# Designing a minibinder against a Kingella DUF2750 protein

Let's begin with a phenylalanine, the only aromatic residue in the site we are looking at. It sits on a helix, on a surface of leucines and isoleucines bordered by mostly acidic side chains. That surface belongs to our target, a DUF2750 domain-containing protein from Kingella, and our binder is a helical miniprotein of 89 residues.

Here is the target sequence, which may be just one domain of the protein: MLQNTATLEKRYQQFIQTICQNEQVFALKLPQQDQYAFLPSAHEEYEDGEPVGVVCFWSSAARARDCCREEWADYEIAAFGLAEFLESWCLMLAGDGLLIGAELDRNLFGWEAEPVDVLLDALDEFERIGKDIPRQYFDNIITLLERESRQILEDD

And here is the starting binder: MSEVEEDLEAILEAVQEAPGDDEKGLLGVLKGFIRRVRKNPELRELMREVEPLLKEYQRGKISVRDLKPAMAEAMAAELAELEERRRRR

Modelled complex:
């Protein structure tokens, strides 16, 4: 195995930089179905031993298209604005106990991140580049952070 | 000084140095606080004081101008308690 944690983390950091710069995020979706490409986590399990679900996202359509093969051959590219991704997707995935798989390559290797970490990393990136994070409904961001606060308390 | 006290001092310093009493300042404070609490279980008791403040903000009962100083006060109080316990040992 020549890919290591540092390589995957670098691709994740580039994913964050690219989605913040372009204000777009891409996924793979089955046509006419509410089904997005996902994998079982390689690292995380729920308390009952089942692998945590990982919903996959890319920083470009081209990167997503590299994964439209085999099990995902019938999937089509779906695009979202960054505000929708951070406010709606991250909140929903956190509520469902799901992870984000970022920037998977054609062999389906990529970084797995908690939705709240993706939000926090996007906040860091917008601060770094001197831009305000795009927000349509600021309360959704606070709701995600409050959910994380409750989750921290419940993990006792 | 313990690792918990060092983390709490860092959070409190970040709160006091964060710009403004607007939404951008609040997100900066919450970002730093949540990252540190996730890494340090001993700070979870402080989260029990902060989480209700977030809820009151969500309900519109307090503003960003009120929330940020209230969080700083809770953090300072917890730091004082930790230091007092250390002295008693």
């Amino acid at each position: 195995m020549l890919q290591n944690t540092a390589t995957l983390e670098k691709r994740y950091q580039q994913f964050i930089q690219t989605i913040c710069q372009n204000e777009q995020v891409f996924a793979l979706k089955l046509p006419q179905q509410d089904q997005y490409a996902f994998l079982p986590s390689a690292h995380e399990e729920y308390e009952d031993g089942e692998p945590v679900g990982v919903v996959c996202f890319w920083s470009s359509a081209a990167r997503a298209r590299d994964c439209c093969r085999e099990e995902w051959a019938d999937y089509e590219i779906a695009a979202f604005g960054l505000a929708e991704f951070l406010e709606s997707w991250c909140l929903m995935l956190a509520g469902d106990g799901l992870l984000i798989g970022a920037e998977l390559d054609r062999n389906l290797f990529g970084w797995e991140a908690e939705p709240v970490d993706v939000l926090l990393d996007a906040l860091d990136e917008f601060e770094r580049i001197g831009k305000d994070i795009p927000r349509q409904y600021f309360d959704n961001i606070i709701t995600l952070l409050e959910r994380e606060s409750r989750q921290i308390l419940e993990d006792d | 000084m313990s690792e918990v006290e060092e983390d709490l001092e860092a959070i409190l310093e970040a709160v006091q140095e964060a710009p403004g009493d607007d939404e951008k300042g609040l997100l900066g404070v919450l970002k730093g606080f949540i990252r540190r609490v996730r890494k340090n279980p001993e700070l979870r008791e402080l989260m029990r004081e902060v989480e209700p403040l977030l809820k009151e903000y969500q309900r519109g009962k307090i503003s960003v101008r009120d929330l940020k100083p209230a969080m700083a006060e809770a953090m300072a109080a917890e730091l004082a308690e930790l230091e007092e316990r250390r002295r008693r040992r």

The binder meets the target with two helices. Its second helix runs from that phenylalanine, the target's Phe138, past Leu145 toward Ile152. Its third helix lies along the target's stretch from Ile142 to Asp156.

Every structure and effect you will hear about comes from comparing computed models, and none is measured. Each trial edits the best design so far, which I'll call the reference.

1. We start on the binder's first helix, with leucine 12 to tyrosine. Leu12 has no lasting contact with the target. After this edit, the predicted affinity is higher. Tyr12 makes no steady contact either, and the binder's Arg38 actually loses its touch on the target's Ile152. The contacts don't explain the gain, though an indirect effect on the binder's fold is conceivable. Tyr12 goes into the reference.

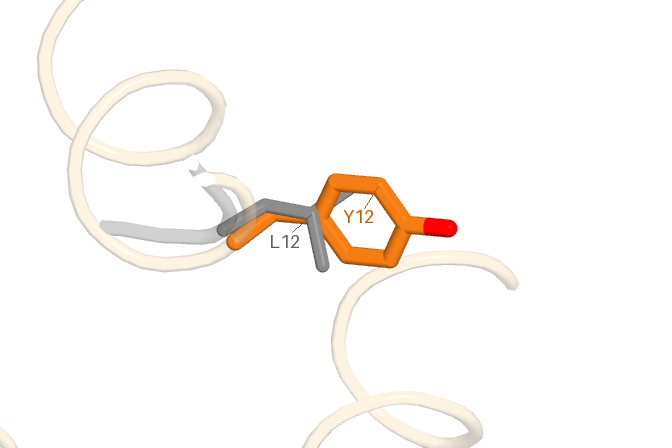
Leucine 12 to tyrosine, with the old side chain in gray and the new one in orange; target residues, blue in these close-ups, are too distant to appear here. Only one of the repeated predictions is pictured each time, with dashes for its possible hydrogen bonds; the text counts only contacts that most of the models share.

2. Now two edits on the second helix: glutamate 23 to valine and leucine 30 to tyrosine. Glu23 forms a salt bridge with the target's Arg135 and leans on Phe138, while Leu30 rests against the target's Leu145. With these edits in place, predicted binding is far weaker than for the reference. The variant cannot be placed on the target with confidence. Valine gives up a charge pair, and tyrosine may be too bulky for its spot, but we can't separate the two. Neither is kept.

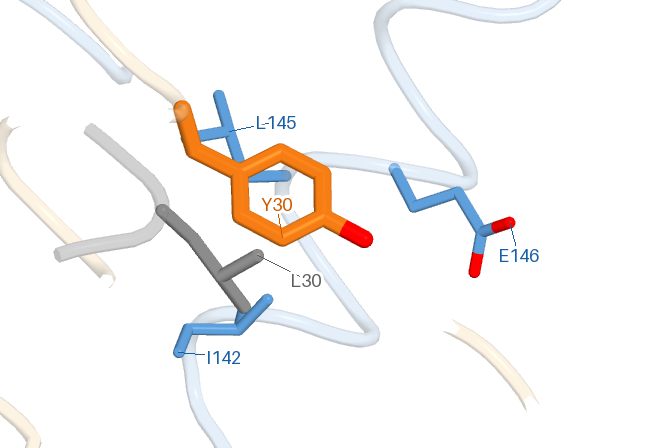
Leucine 30 to tyrosine, beside the target's Ile142, Leu145 and Glu146.

3. On the third helix, we take glutamate 51 to leucine. Glu51 lies against the target's Ser149, Arg150 and Leu153, with its charge close to the like charge of Glu146. What this edit does to modelled binding is weaken it sharply. Leu51 touches only Glu146, and along the second helix the contacts shuffle: the binder's Lys24 loses its salt bridge to Asp132, while Leu27 trades Leu123 for Ile133. Relieving the repulsion perhaps fails to pay for the lost packing in this setting. The reference stands.

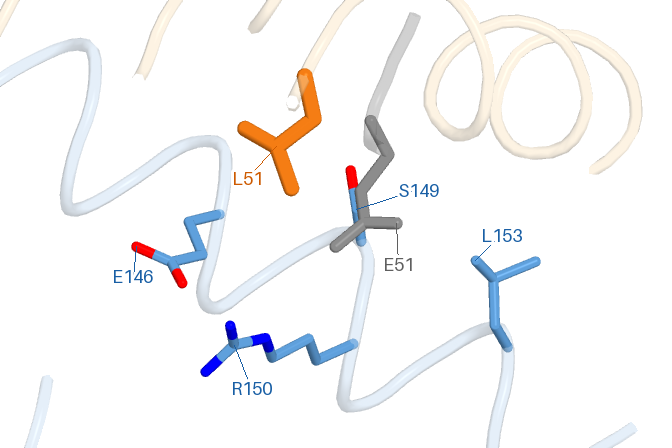
Glutamate 51 to leucine, among the target's Glu146, Ser149, Arg150 and Leu153.

4. Next come arginine 35 to tyrosine and methionine 47 to leucine. On the second helix, Arg35 pairs with the target's Asp121 and Asp124, rests on Leu120 and hydrogen-bonds to its backbone. On the third, Met47 touches the target's Ser149 and Leu153. Binding-wise, this variant is predicted to be severely impaired. No reliable arrangement of the complex emerges. Removing a positive charge from an acidic patch is a plausible cause, but the shorter, branched leucine could contribute too. We drop both edits.

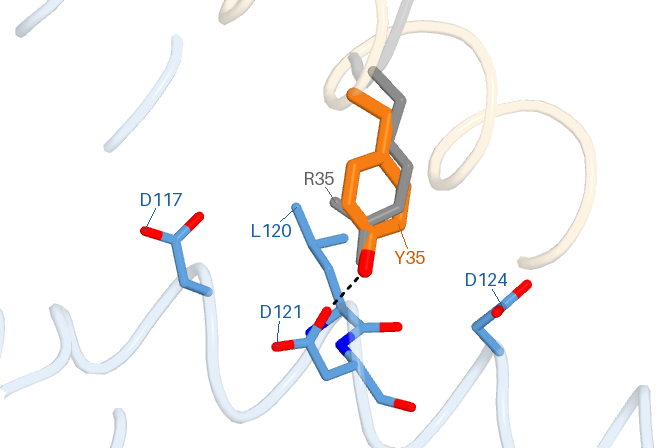
Arginine 35 to tyrosine, near the target's Asp117, Leu120, Asp121 and Asp124.

5. One turn further along the second helix, we try arginine 38 to leucine. Arg38 makes salt bridges with the target's Asp117 and Glu148. The binder bearing this edit is expected to engage the target far less tightly than the reference does. Its position on the target becomes uncertain. Leucine has neither the reach nor the charge to pair with those carboxylates, which probably accounts for the loss. Arg38 stays.

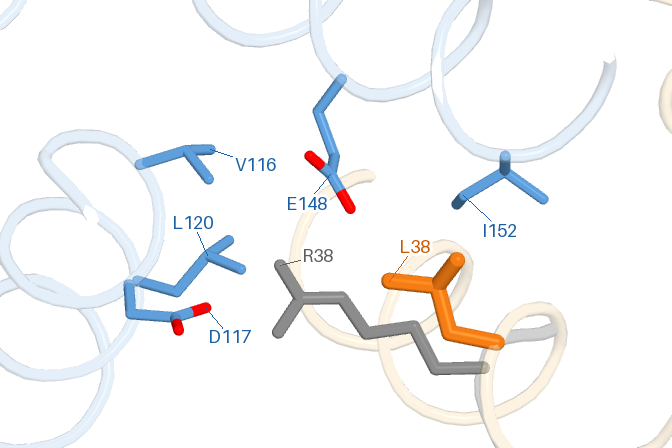
Arginine 38 to leucine, with the target's Asp117, Leu120, Glu148 and Ile152.

6. Here we combine aspartate 22 to asparagine with lysine 31 to histidine. Asp22 sits in a loop and has no steady partner on the target. Lys31, on the second helix, lies across the target's Leu120 and Leu123 and pairs with Asp124 and Glu127. Under these edits, predicted binding is better. Asn22 still makes no lasting contact. His31 finds different neighbours, nestling against the target's Glu114, Val116 and Leu145 and hydrogen-bonding to Asp117. Meanwhile, the binder's Lys24 leaves Asp132 and takes over the salt bridge to Asp124. A compact ring that can both pack and hydrogen-bond may suit this mixed surface, but losing a negative charge at position 22 could also help against an acidic target. Both edits enter the reference, and the credit stays with the pair.

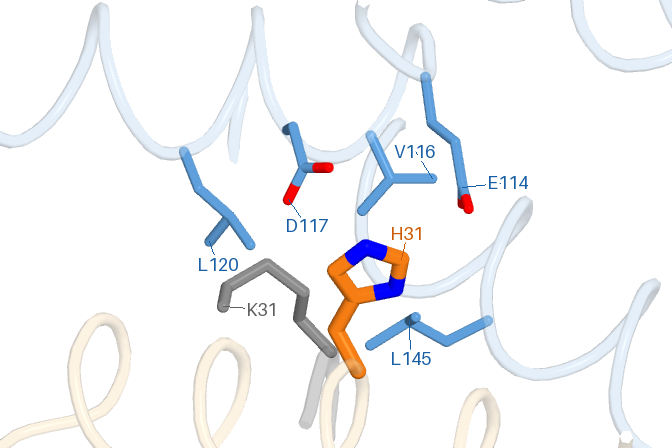
Lysine 31 to histidine, among the target's Glu114, Val116, Asp117, Leu120 and Leu145.

7. Back on the third helix, we pair glutamate 51 to leucine with leucine 54 to methionine. Glu51 still touches the target's Ser149, Arg150 and Leu153, close to Glu146, and Leu54 touches Leu145 and Glu146. After these edits, the computed affinity is higher. Leu51 lies against Glu146 and Arg150, and Met54 keeps the old contacts while extending to Ile142 and Ser149. Remember that Leu51 alone fared badly in trial 3. The longer, flexible methionine may supply the packing that makes it worthwhile, but the reference has also changed since then, so we can't credit methionine alone. Both are carried forward.

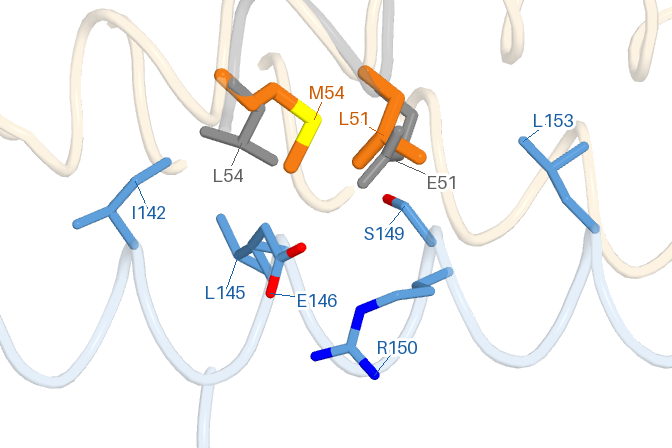
Leucine 54 to methionine and glutamate 51 to leucine, along the target's Ile142, Leu145, Glu146, Ser149 and Arg150.

8. Now leucine 27 to isoleucine, on the second helix. Leu27 sits against the target's hydrophobic cluster of Phe138, Ile141 and Ile142. With this edit in place, modelled binding is weaker than for the reference. Ile27 keeps Phe138 and Ile141 but misses Ile142. The binder's Met54 loses Ile142 too, and Leu30 comes away from Leu145. Isoleucine branches closer to the backbone, and that shape seems to loosen the surrounding fit. We keep Leu27.

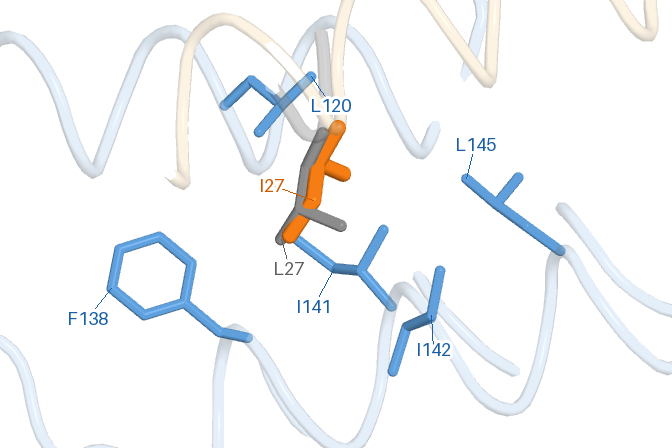
Leucine 27 to isoleucine, facing the target's Phe138, Ile141, Ile142 and Leu145.

9. We return to arginine 35 to tyrosine, this time by itself. In the current reference, Arg35 pairs with the target's Glu114 and Asp117. What the edit does to predicted binding is weaken it greatly. Tyr35 finds no steady partner, the binder shifts on the target, and its His31 loses hold of Glu114. So this edit is damaging without any change at position 47, probably because the arginine's charge helps hold the helix against the acidic patch. It is discarded.

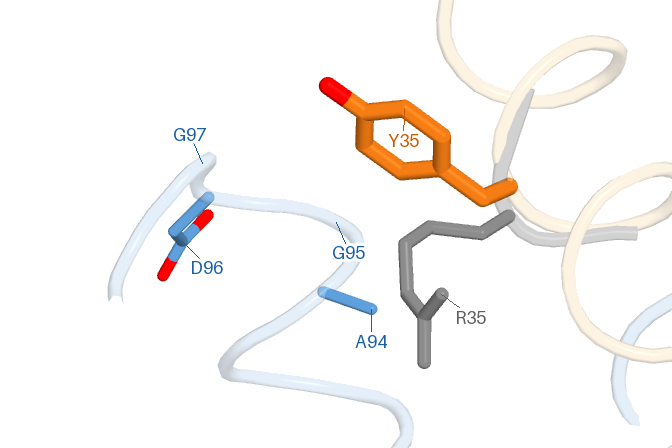
Arginine 35 to tyrosine, with the target's Ala94, Gly95, Asp96 and Gly97.

10. Near the start of the second helix, we take lysine 24 to glutamate. Lys24 lies along the target's Leu123 and Phe138 and forms salt bridges with Asp124 and Glu127. Binding-wise, the variant is predicted to be badly impaired. There is no trustworthy placement to inspect, but the reversed charge would presumably turn attraction to those carboxylates into repulsion. The reference is unchanged.

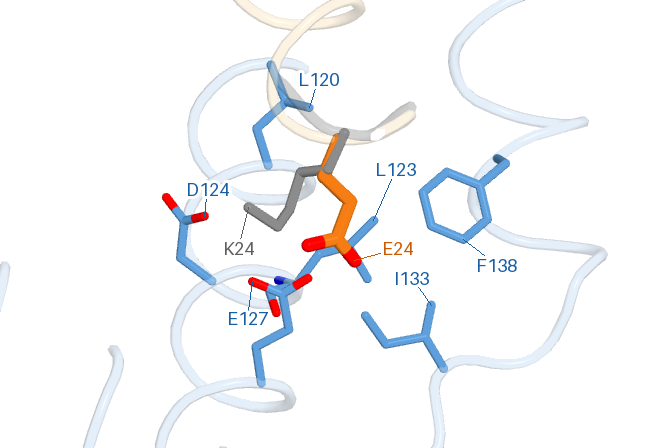
Lysine 24 to glutamate, near the target's Leu123, Asp124, Glu127 and Phe138.

11. This trial joins leucine 27 to isoleucine with arginine 44 to lysine. Leu27 touches the target's Phe138, Ile141 and Ile142. Arg44, on the third helix, lies over the target's Ile152 and Leu153 and pairs with Asp156. The binder bearing both edits is expected to engage the target less tightly than the reference does. Ile27 again misses Ile142, while Lys44 preserves the salt bridge but lets go of Ile152. Since the isoleucine alone was already a setback, it may explain this result, and the lysine's own effect remains unclear. Neither is retained.

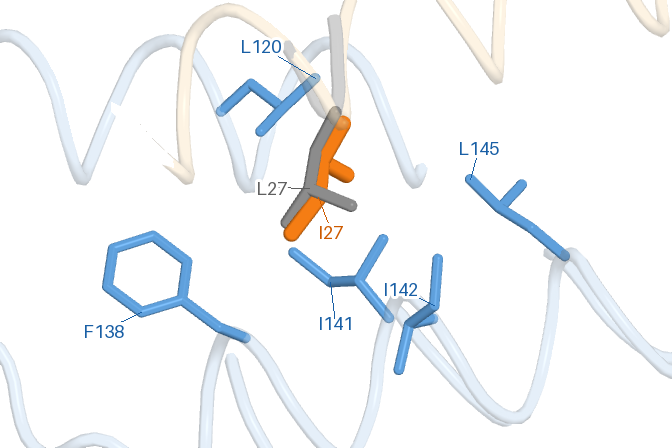
Leucine 27 to isoleucine, with the target's Leu120, Phe138, Ile141 and Ile142.

12. Next is leucine 51 to lysine. Leu51 rests against the target's Glu146 and Arg150. Under this edit, computed binding is much worse. Yet Lys51 forms a salt bridge with Glu146 and touches Arg150 and Leu153, so the contacts alone don't explain it. One possibility is that, between an acidic and a basic residue, either charge meets some repulsion. An uncharged side chain would avoid that, although trial 3 shows that this is not sufficient by itself. Leu51 stays.

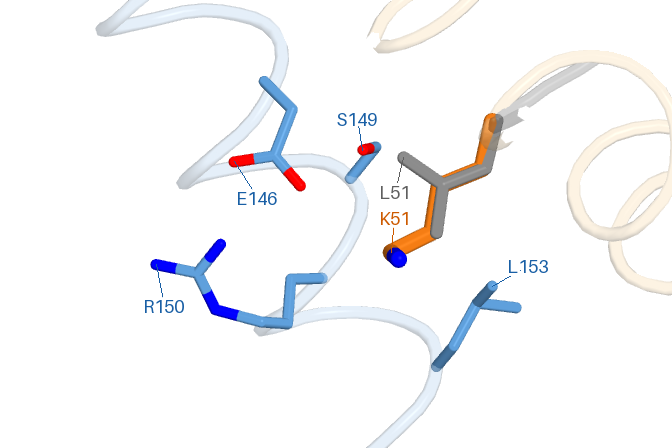
Leucine 51 to lysine, beside the target's Glu146, Ser149, Arg150 and Leu153.

13. On the second helix, we try isoleucine 34 to leucine. Ile34 touches the target's Leu145 and Glu148. After the edit, the predicted affinity is much lower. Leu34 has the same partners, and the only contact lost is between the binder's Met54 and the target's Ser149. That hardly accounts for so large a drop, though the branching of the side chain may matter to how the helices fit together. We stay with Ile34.

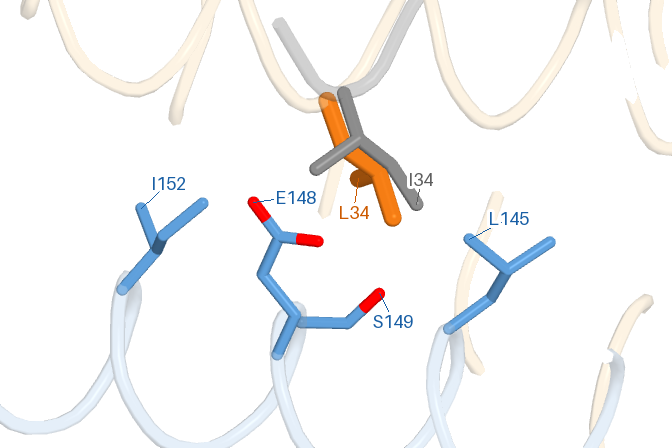
Isoleucine 34 to leucine, next to the target's Leu145, Glu148, Ser149 and Ile152.

14. Now arginine 38 to glutamine. Arg38 currently pairs with the target's Glu148 and leans on Ile152. With this edit in place, binding is expected to be far weaker than for the reference. Gln38 still reaches Ile152, but the salt bridge is gone, and the binder's His31 no longer rests against Glu114. Together with the leucine in trial 5, this suggests that neither a polar nor a greasy side chain can replace the positive charge. Arg38 is retained.

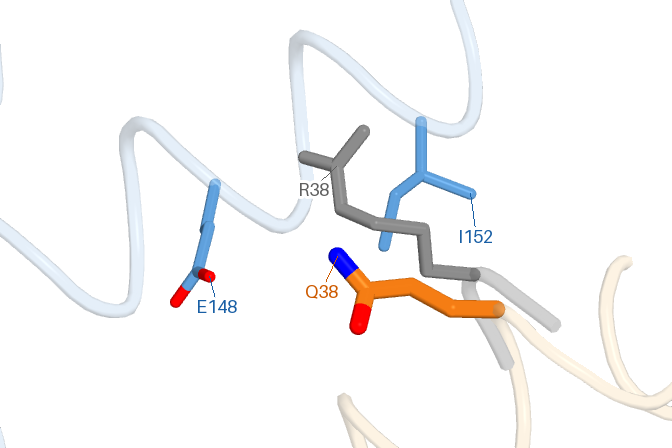
Arginine 38 to glutamine, facing the target's Glu148 and Ile152.

15. Over on the first helix, we take glutamate 6 to arginine. Glu6 makes no sustained contact with the target. What this edit does to modelled binding is leave it about as it is. Arg6 has no steady partner either, so the charge is probably too far away to matter. The reference keeps Glu6.

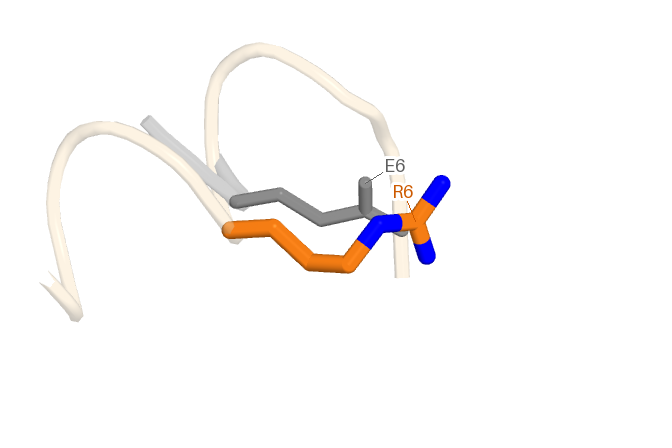
Glutamate 6 to arginine, with no target residue near enough to be drawn.

16. On the third helix, we try tyrosine 57 to glutamine. Tyr57 lies against the target's Ile142. Binding-wise, this variant is predicted to be heavily impaired. Gln57 makes no lasting contact. The binder's His31 also loses Glu114 and Leu145, while Ile34 picks up Ser149 and Ile152. The broad ring probably covers Ile142 and steadies the interface in a way that a slimmer, polar side chain cannot. We keep Tyr57.

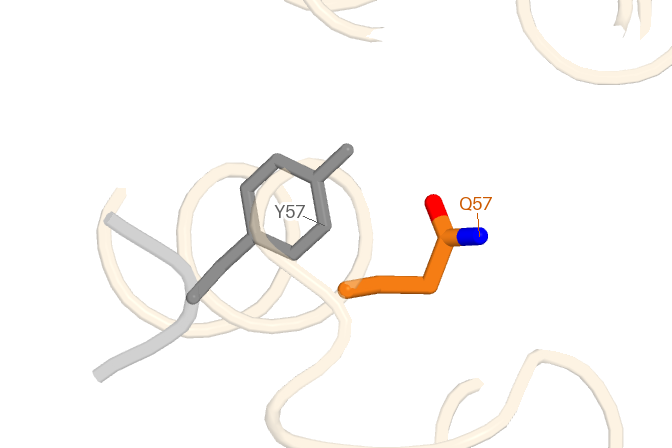
Tyrosine 57 to glutamine, with no target residue within drawing range.

The best design overall is therefore the reference from trial 7, carrying Tyr12, Asn22, His31, Leu51 and Met54. It is predicted to bind far better than the starting design, and its interface is modelled with confidence.

Here is its sequence: MSEVEEDLEAIYEAVQEAPGDNEKGLLGVLHGFIRRVRKNPELRELMREVLPLMKEYQRGKISVRDLKPAMAEAMAAELAELEERRRRR

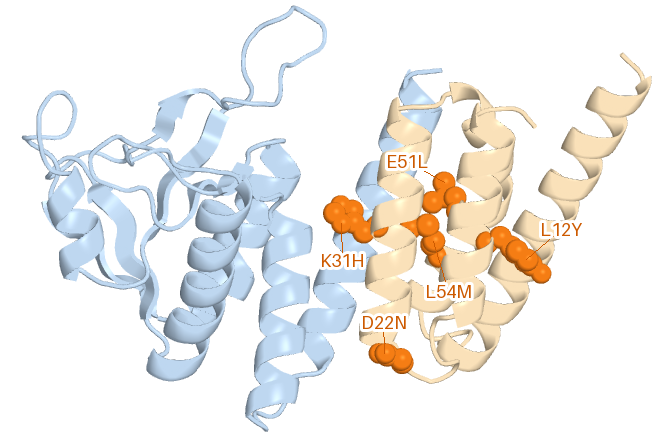
The whole final complex, with the target in pale blue, the binder in pale orange and the side chains that differ from the start as orange spheres.

So what does this target want from a binder? First, the predictions favor well-fitted hydrophobic side chains along the target's stretch from Phe138 to Leu145. On the binder, that means leucine at 27, isoleucine at 34 and tyrosine at 57, with Leu30 alongside. Leu51 and Met54 are favored as a pair.

Second, they favor positive charges facing the acidic border. The binder's Lys24 meets Asp124 and Glu127, Arg35 meets Glu114 and Asp117, and Arg38 meets Glu148. His31, which arrived together with Asn22, adds hydrogen bonds to Glu114 and Asp117. The binder's Arg44 and Arg48 also pair with Asp156, although their separate worth is untested. Away from the interface, Tyr12 is favored for reasons the contacts don't reveal.

As for what to avoid, the predictions argue against removing or reversing the charges at 24, 35 and 38, putting lysine at 51, or trading the ring at 57 for glutamine. They also argue against treating leucine and isoleucine as interchangeable: at both 27 and 34, the modelled interface prefers the shape it already has.